Designing a small binder for an Acidobacteriota phosphoribosyltransferase domain

This site asks a binder to handle two kinds of chemistry side by side. A helix and neighbouring strands present aliphatic and aromatic side chains, while the adjoining loops present charges, hydroxyls and backbone groups. Covering a nonpolar surface is generally favourable, but any polar group buried along with it needs a partner to replace the water it loses.

The target is a phosphoribosyltransferase domain-containing protein from Acidobacteriota: MNERLVEIHSSGEIAGRVKTIAAEISEASRQKELTVLGILEDSFVFLSDLLRATDAPLRTAFLRYDHRALGGVQDLSFTTPLDLRGRDIVLVEGVLNTGVTQEYLMKQLESRGASRVRLCVLIDKTDERRTTVEPEWRGFETHEPYVVGYGLGFQERWRELPYLAKLAGGNEPRSHGAAEKKEDTWGDS

The starting design is a 64-residue minibinder: QNDEEFREFMKIILEFLEEVKDENDDEEIDELIEMIKDFLENGDGVDEEFFDKIFKFLFKYDRW

Predicted complex (target, then binder):
């Protein structure tokens, strides 16, 4: 492999955290049934493991923003009509960065009648927050600029890794060329 | 009120866009910045296309 990854959370660590969160979500759903809304794609592994670890009935729905390849206009309508009125929503996200996206989504869900919207995130970048959004549940807090694995991808890579890793380097690139430069430094020996 | 909250939200997005612009050579960022500034100054331009452009950008850059 030419890309340099450094594991930061093992699969065992993740499984333990998922189990804890799932138990809390299960208890919450027993009090009033939850609708768990997964934000694709980055949440798909986290969401799948959470759902399989819950032991109470709940509803599941999905939201995806990435349809611009077809030239369509994106809105908050799901692929299936979803009646939000009176529902308790748990929004499941891969990475919470500025919170701007999540705050907008939460406001839109509330305006459509959701009685409560809470946020569950795999990775929380607390230093990057620009809104008052705080997750009810989080997997891990990080100060790393780029985290991959366990469903989190970069340039369509590494979503399949069973662990969470950071990309090695000083100035994290936003382009492929900078990542290759770091690979040349570390991977050739 | 709702309008004031929405305006504050757009200001936060604008600040984020300006930071992303400093780190990226995506010319579409300039267009979006101008659209948000026009809204903040004149209170118009909010339609389906406005929101679509904002979400396209957030989905691309607010996920790292």
């Amino acid at each position: 492999m030419n890309e340099r990854l450094v594991e930061i959370h093992s699969s065992g660590e993740i499984a333990g955290r998922v189990k804890t969160i799932a138990a809390e979500i299960s208890e919450a759903s027993r009090q009033k049934e939850l609708t768990v809304l997964g934000i694709l794609e980055d949440s798909f592994v986290f969401l799948s493991d959470l759902l399989r670890a819950t032991d109470a009935p709940l509803r599941t729905a999905f939201l995806r923003y990435d349809h611009r390849a077809l030239g369509g206009v994106q809105d908050l309508s799901f692929t299936t009509p979803l009646d939000l009125r009176g529902r308790d929503i748990v929004l499941v996200e891969g990475v919470l960065n500025t919170g701007v996206t999540q705050e907008y989504l939460m406001k839109q869900l509330e305006s459509r009648g959701a009685s409560r919207v809470r946020l569950c995130v795999l990775i929380d970048k607390t230093d990057e927050r620009r809104t008052t959004v705080e997750p009810e549940w989080r997997g891990f807090e990080t100060h790393e600029p780029y985290v991959v694995g366990y469903g989190l991808g970069f340039q369509e890579r590494w979503r399949e890794l069973p662990y969470l890793a950071k990309l090695a380097g000083g100035n994290e690139p936003r382009s492929h060329g900078a990542a290759e430069k770091k690979e040349d430094t570390w991977g050739d020996s | 009120q709702n309008d004031e909250e929405f305006r504050e939200f757009m200001k936060i997005i604008l600040e984020f866009l300006e930071e992303v612009k400093d780190e990226n050579d995506d010319e579409e960022i300039d267009e979006l910045i101008e659209m948000i500034k026009d809204f903040l100054e004149n209170g118009d331009g909010v339609d389906e296309e406005f929101f679509d452009k904002i979400f396209k950008f957030l989905f691309k850059y607010d996920r790292w």

All structures and effects on binding described here come from computer predictions of the complex, not from measurements. Each variant is made from the parent, meaning the best design so far, and compared with it.

The starting binder lays its first and third helices against the target around V100, T101 and Y104, and its tail, D62 to W64, reaches into the target's loops. Changes always refer to binder residues.

The first variant, D62E, comes out behind in the prediction. In the parent, D62 hydrogen-bonds to the target's N97, T98 and T101, including backbone groups of both threonines. Glutamate keeps the charge but adds a carbon, perhaps overshooting these closely grouped partners. The variant has no reliable predicted placement, so its own contacts are unknown.

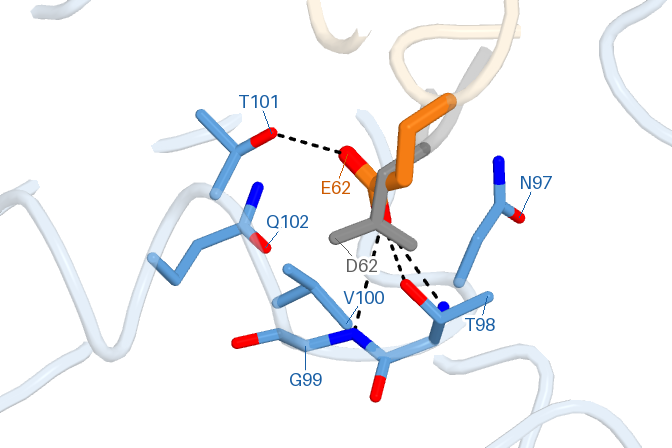
D62E beside target residues N97 to Q102, with the old side chain in gray, the new one in orange and the target in blue. Dashes in these pictures mark polar contacts in a single prediction; the description keeps to bonds found in a majority of the models.

With F16K, in the first helix, predicted binding is reduced. The phenylalanine rests against the target's T98 and R130. Lysine removes that flat surface and could bring a positive charge close to the arginine, although the modelled complex is too uncertain to confirm this.

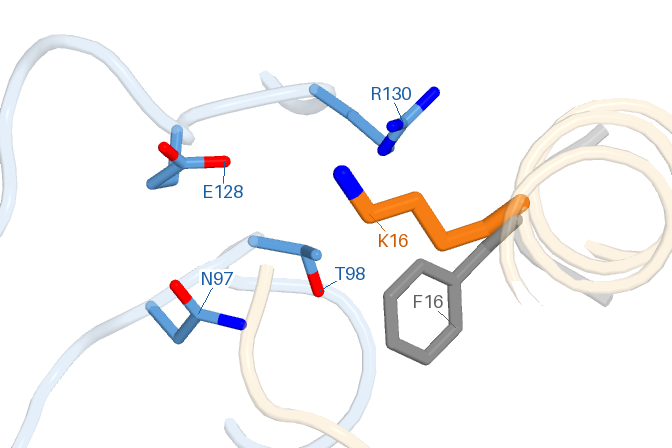
F16K, superimposed on the parent's pose, near target N97, T98, E128 and R130.

L58R, in the third helix, is expected to be a weaker binder. The leucine covers the target's V100 and T101, where a long charged side chain would probably be costly to bury. Again the model cannot settle on a position for the binder.

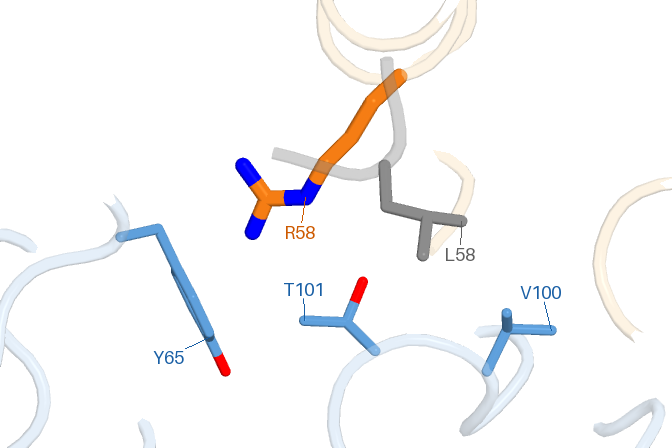
L58R with target Y65, V100 and T101.

D62H is less likely to bind, by the model, and yields no trustworthy arrangement. Histidine swaps the small carboxylate for a larger, mostly neutral ring. Taken with D62E, this suggests that the target's N97, T98 and T101 call for aspartate's particular reach and shape.

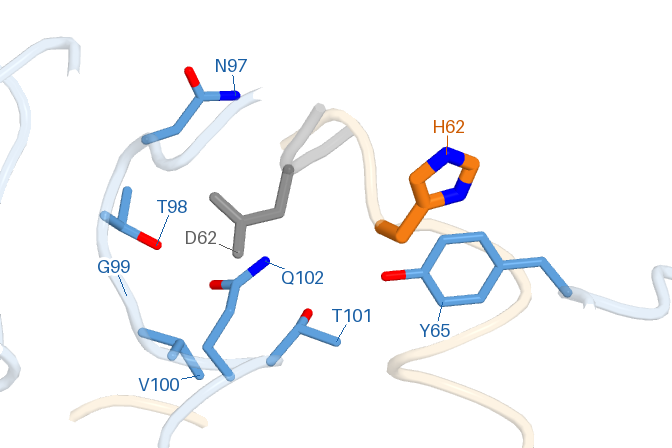
D62H among target Y65 and N97 to Q102.

Y61R, in the third helix, falls behind the parent in the prediction, and its placement is also uncertain. The tyrosine only grazes the target's N97, so its contacts do not explain the result.

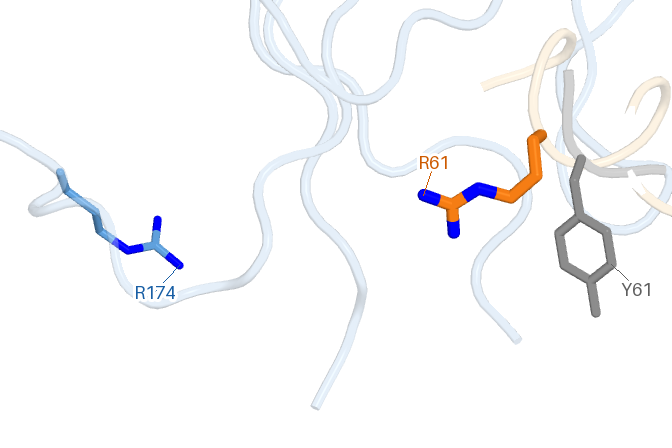
Y61R and target R174.

For F55L, also in the third helix, predicted binding is improved. Leucine touches the same target residues as phenylalanine did: Y65, L76 and Y104. The gain may therefore lie in fit, with a smaller nonpolar side chain settling more easily among the tyrosines. This variant becomes the parent.

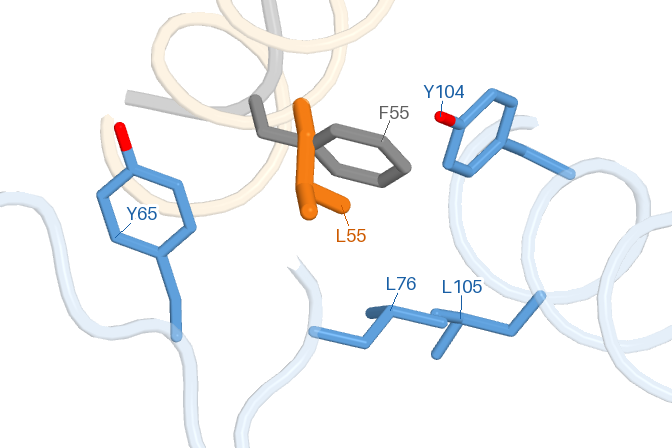
F55L with target Y65, L76, Y104 and L105.

The pair D22A and W64Q comes out far ahead in the prediction. Position 22, in the first helix, has no lasting contact with the target before or after. At the tail, W64 lay against the target's Y146 and F154 and hydrogen-bonded through its backbone to K125. Q64 instead lies against V95, K125 and Y146 and hydrogen-bonds to the backbone of V147.

A slim amide plausibly suits this loop backbone better than a bulky indole, but alanine may also help by favouring the binder's helix. Neither change is tested alone, so the credit stays with the pair. Both pass into the new parent.

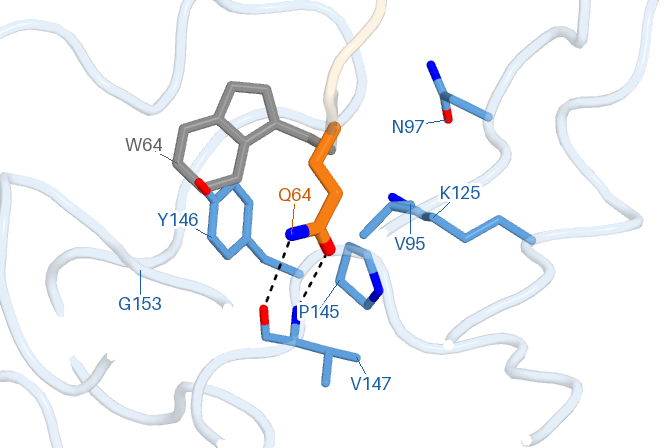
W64Q with target V95, K125, Y146, V147 and their neighbours.

D26R, in a binder loop, reduces predicted binding. The aspartate has no regular partner on the target, and the arginine merely brushes D184. Elsewhere the binder's L58 gains contact with the target's Y104. Neither observation accounts for the decline.

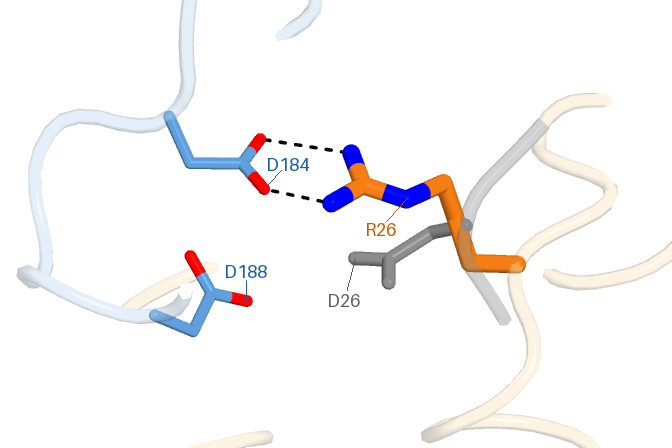
D26R with target D184 and D188.

E23K together with F51K gives what is expected to be a weaker binder. In the first helix, position 23 loses a backbone-mediated hydrogen bond with the target's R174. In the third, F51 only lightly touched the target's Y104, and K51 forms a hydrogen bond to it involving backbone. The binder moves, bringing its I54 and L58 against Y104 and adding a hydrogen bond between L58 and the target's T101. However, the salt bridge from the binder's R63 to the target's E93 disappears, which may outweigh those additions.

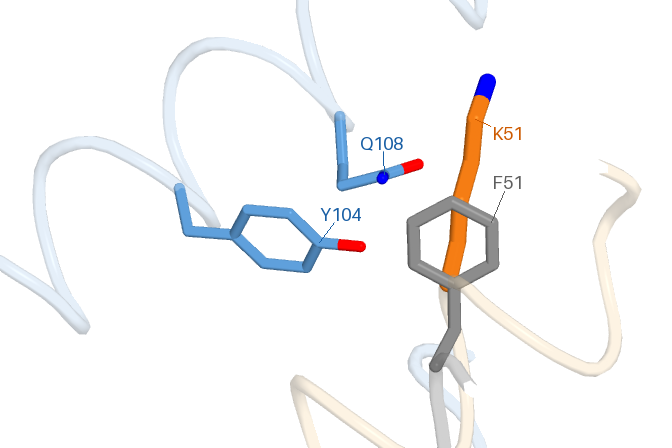
F51K, from the paired variant, with target Y104 and Q108.

F51K alone is much less likely to bind, by the model. K51 makes the same bond to the target's Y104, the binder again shifts, and R63 again leaves the target's E93. This one change is thus enough to disturb the interface, suggesting that the phenylalanine helps position the helix despite its light contact. Why the pair fares less badly is unclear.

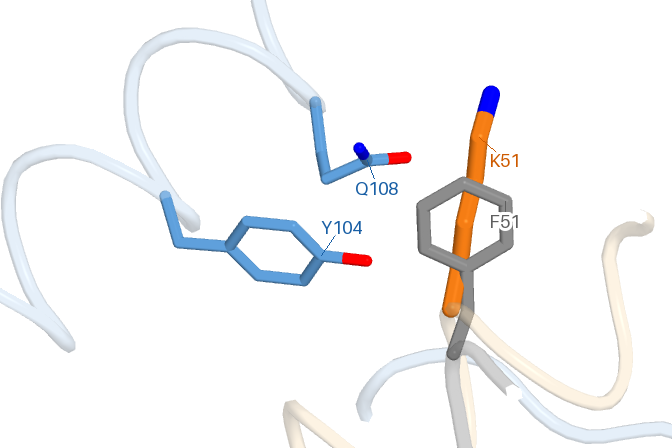
F51K as a single change, with target Y104 and Q108.

With E19D and D62Q, predicted binding is greatly reduced. In the first helix, D19 keeps the salt bridge that E19 made with the target's R130. Q62 hydrogen-bonds to the target's T101 and Q102, giving up aspartate's bonds to N97 and T98. The binder is displaced: its F9 and I13 leave the target's V100 for K107 and Y104 respectively, and its F16 leaves T98. The earlier variants at position 62 make D62Q the likelier cause, though E19D cannot be excluded.

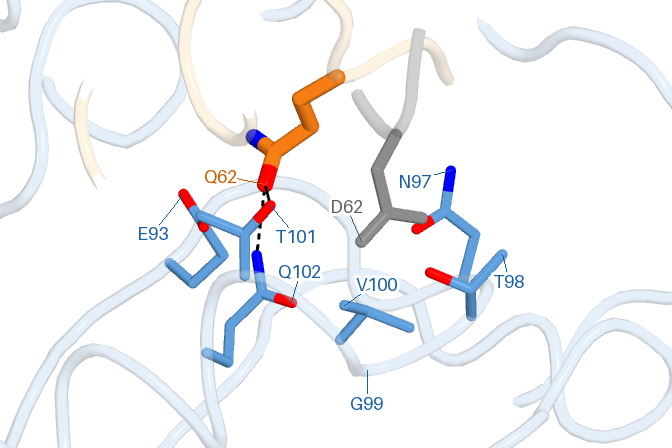
D62Q with target E93 and N97 to Q102.

F59L, in the third helix, comes out far behind in the prediction. The ring spans the target's I39, Y65 and T101, whereas leucine keeps Y65 and T101 but misses I39. The binder shifts, and its positions 51, 54 and 55 pick up contacts around the target's Y104 and L105. The substitution that helped at position 55 seems to leave too little reach here.

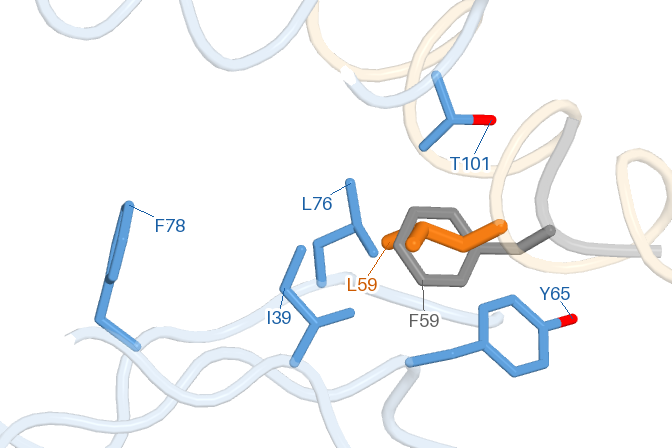
F59L with target I39, Y65, L76, F78 and T101.

E23A leaves predicted binding essentially unchanged. The hydrogen bond with the target's R174 goes, and the binder's F59 gains contact with the target's L105. The R174 bond appears dispensable, and the parent is retained.

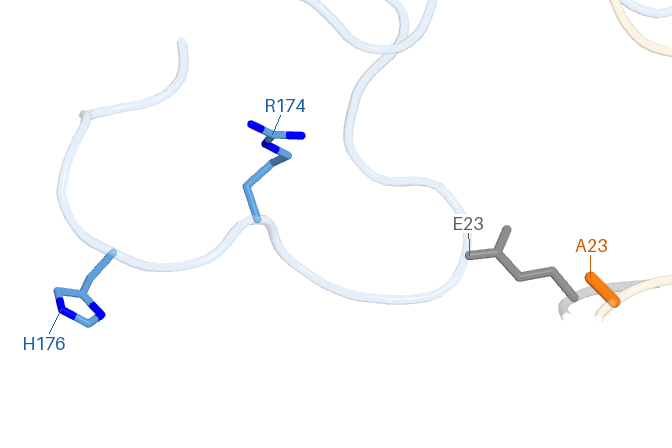
E23A with target R174 and H176.

Combining E5W and F9K in the first helix is expected to weaken binding. W5 leans on the target's K107 where E5 formed a salt bridge. K9 forms a salt bridge with the target's E103, but gives up the ring's cover of V100, E103 and Y104. An exposed ion pair may be poor compensation for that packing, although either change could be responsible.

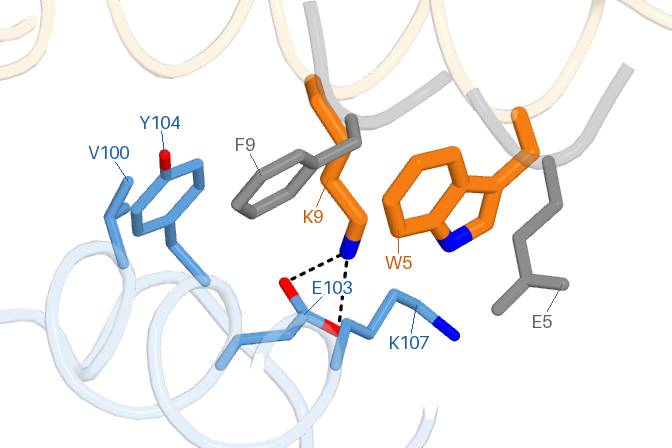
E5W and F9K with target V100, E103, Y104 and K107.

I54L, in the third helix, comes out ahead in the prediction. Neither side chain holds a contact with the target, so the interface offers no direct explanation. Leucine generally suits helices better than the beta-branched isoleucine and may steady the binder itself. The change is carried forward.

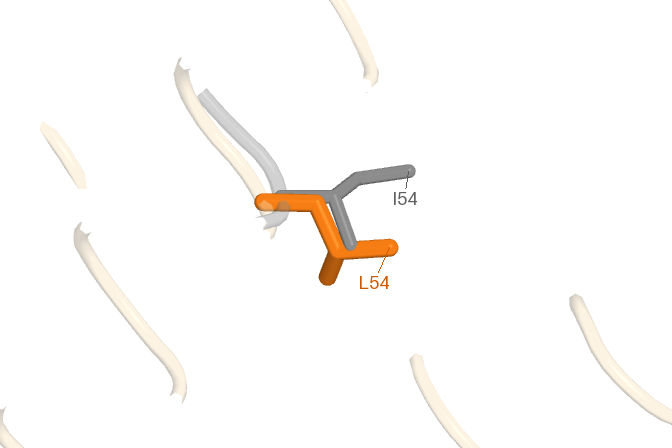
I54L, with no target residue near enough to be drawn.

F59A is less likely to bind, by the model. In this parent the ring touches the target's I39, Y65, L76 and T101, while alanine reaches only Y65. The binder's Q64 gains contacts with the target's Y146 and V147, but D62 loses its bond to N97 and R63 its bridge to E93. Both smaller residues tried at position 59 miss I39, which supports a need for the ring, though size alone does not explain why leucine's setback is larger.

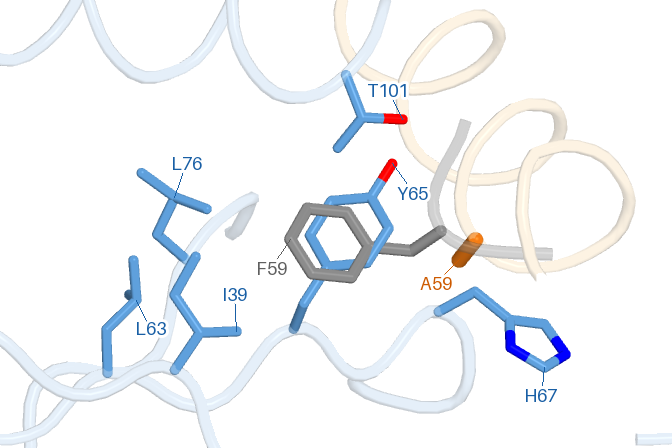
F59A with target I39, L63, Y65, H67, L76 and T101.

For F9L, predicted binding is reduced. Leucine stays against the target's E103 and Y104 but exchanges V100 for K107. The binder moves and forms new contacts, including a salt bridge from its D52 to the target's R112, while D62 parts from N97 and R63 from E93. As with K9, the target's V100 loses this partner, suggesting that phenylalanine's reach helps hold the first helix in place.

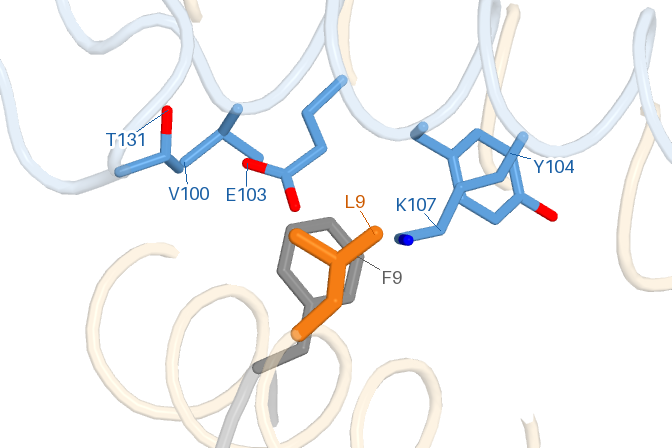
F9L with target V100, E103, Y104, K107 and T131.

The best design overall carries D22A, I54L, F55L and W64Q. Its complex is predicted with confidence, and it is expected to be a much stronger binder than the starting design.

Its sequence is: QNDEEFREFMKIILEFLEEVKAENDDEEIDELIEMIKDFLENGDGVDEEFFDKLLKFLFKYDRQ

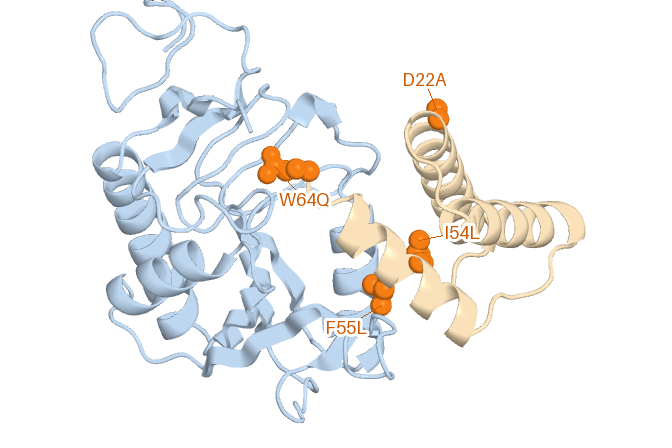
The whole final complex, with the target in pale blue, the binder in pale orange and side chains that differ from the start as orange spheres.

The predictions favour a nonpolar core with side chains sized position by position. Phenylalanine suits binder position 9 over the target's V100 and Y104, position 16 against T98 and R130, position 51 beside Y104, and position 59 reaching to I39. Leucine suits position 55 among the target's Y65, L76 and Y104, position 58 over V100 and T101, and position 54 just outside the interface.

At the target's loops, the predictions favour aspartate at binder position 62 for N97, T98 and T101, and glutamine at 64 near V147, the latter tested only alongside A22. The best design also keeps salt bridges from its R63, E19 and E5 to the target's E93, R130 and K107. The model argues against putting positive charges into the nonpolar core, shrinking F9 or F59, and replacing D62 or Y61 with the residues tried here. New contacts deserve suspicion when they come with a displaced binder or a tail that has let go of the target's E93 or N97.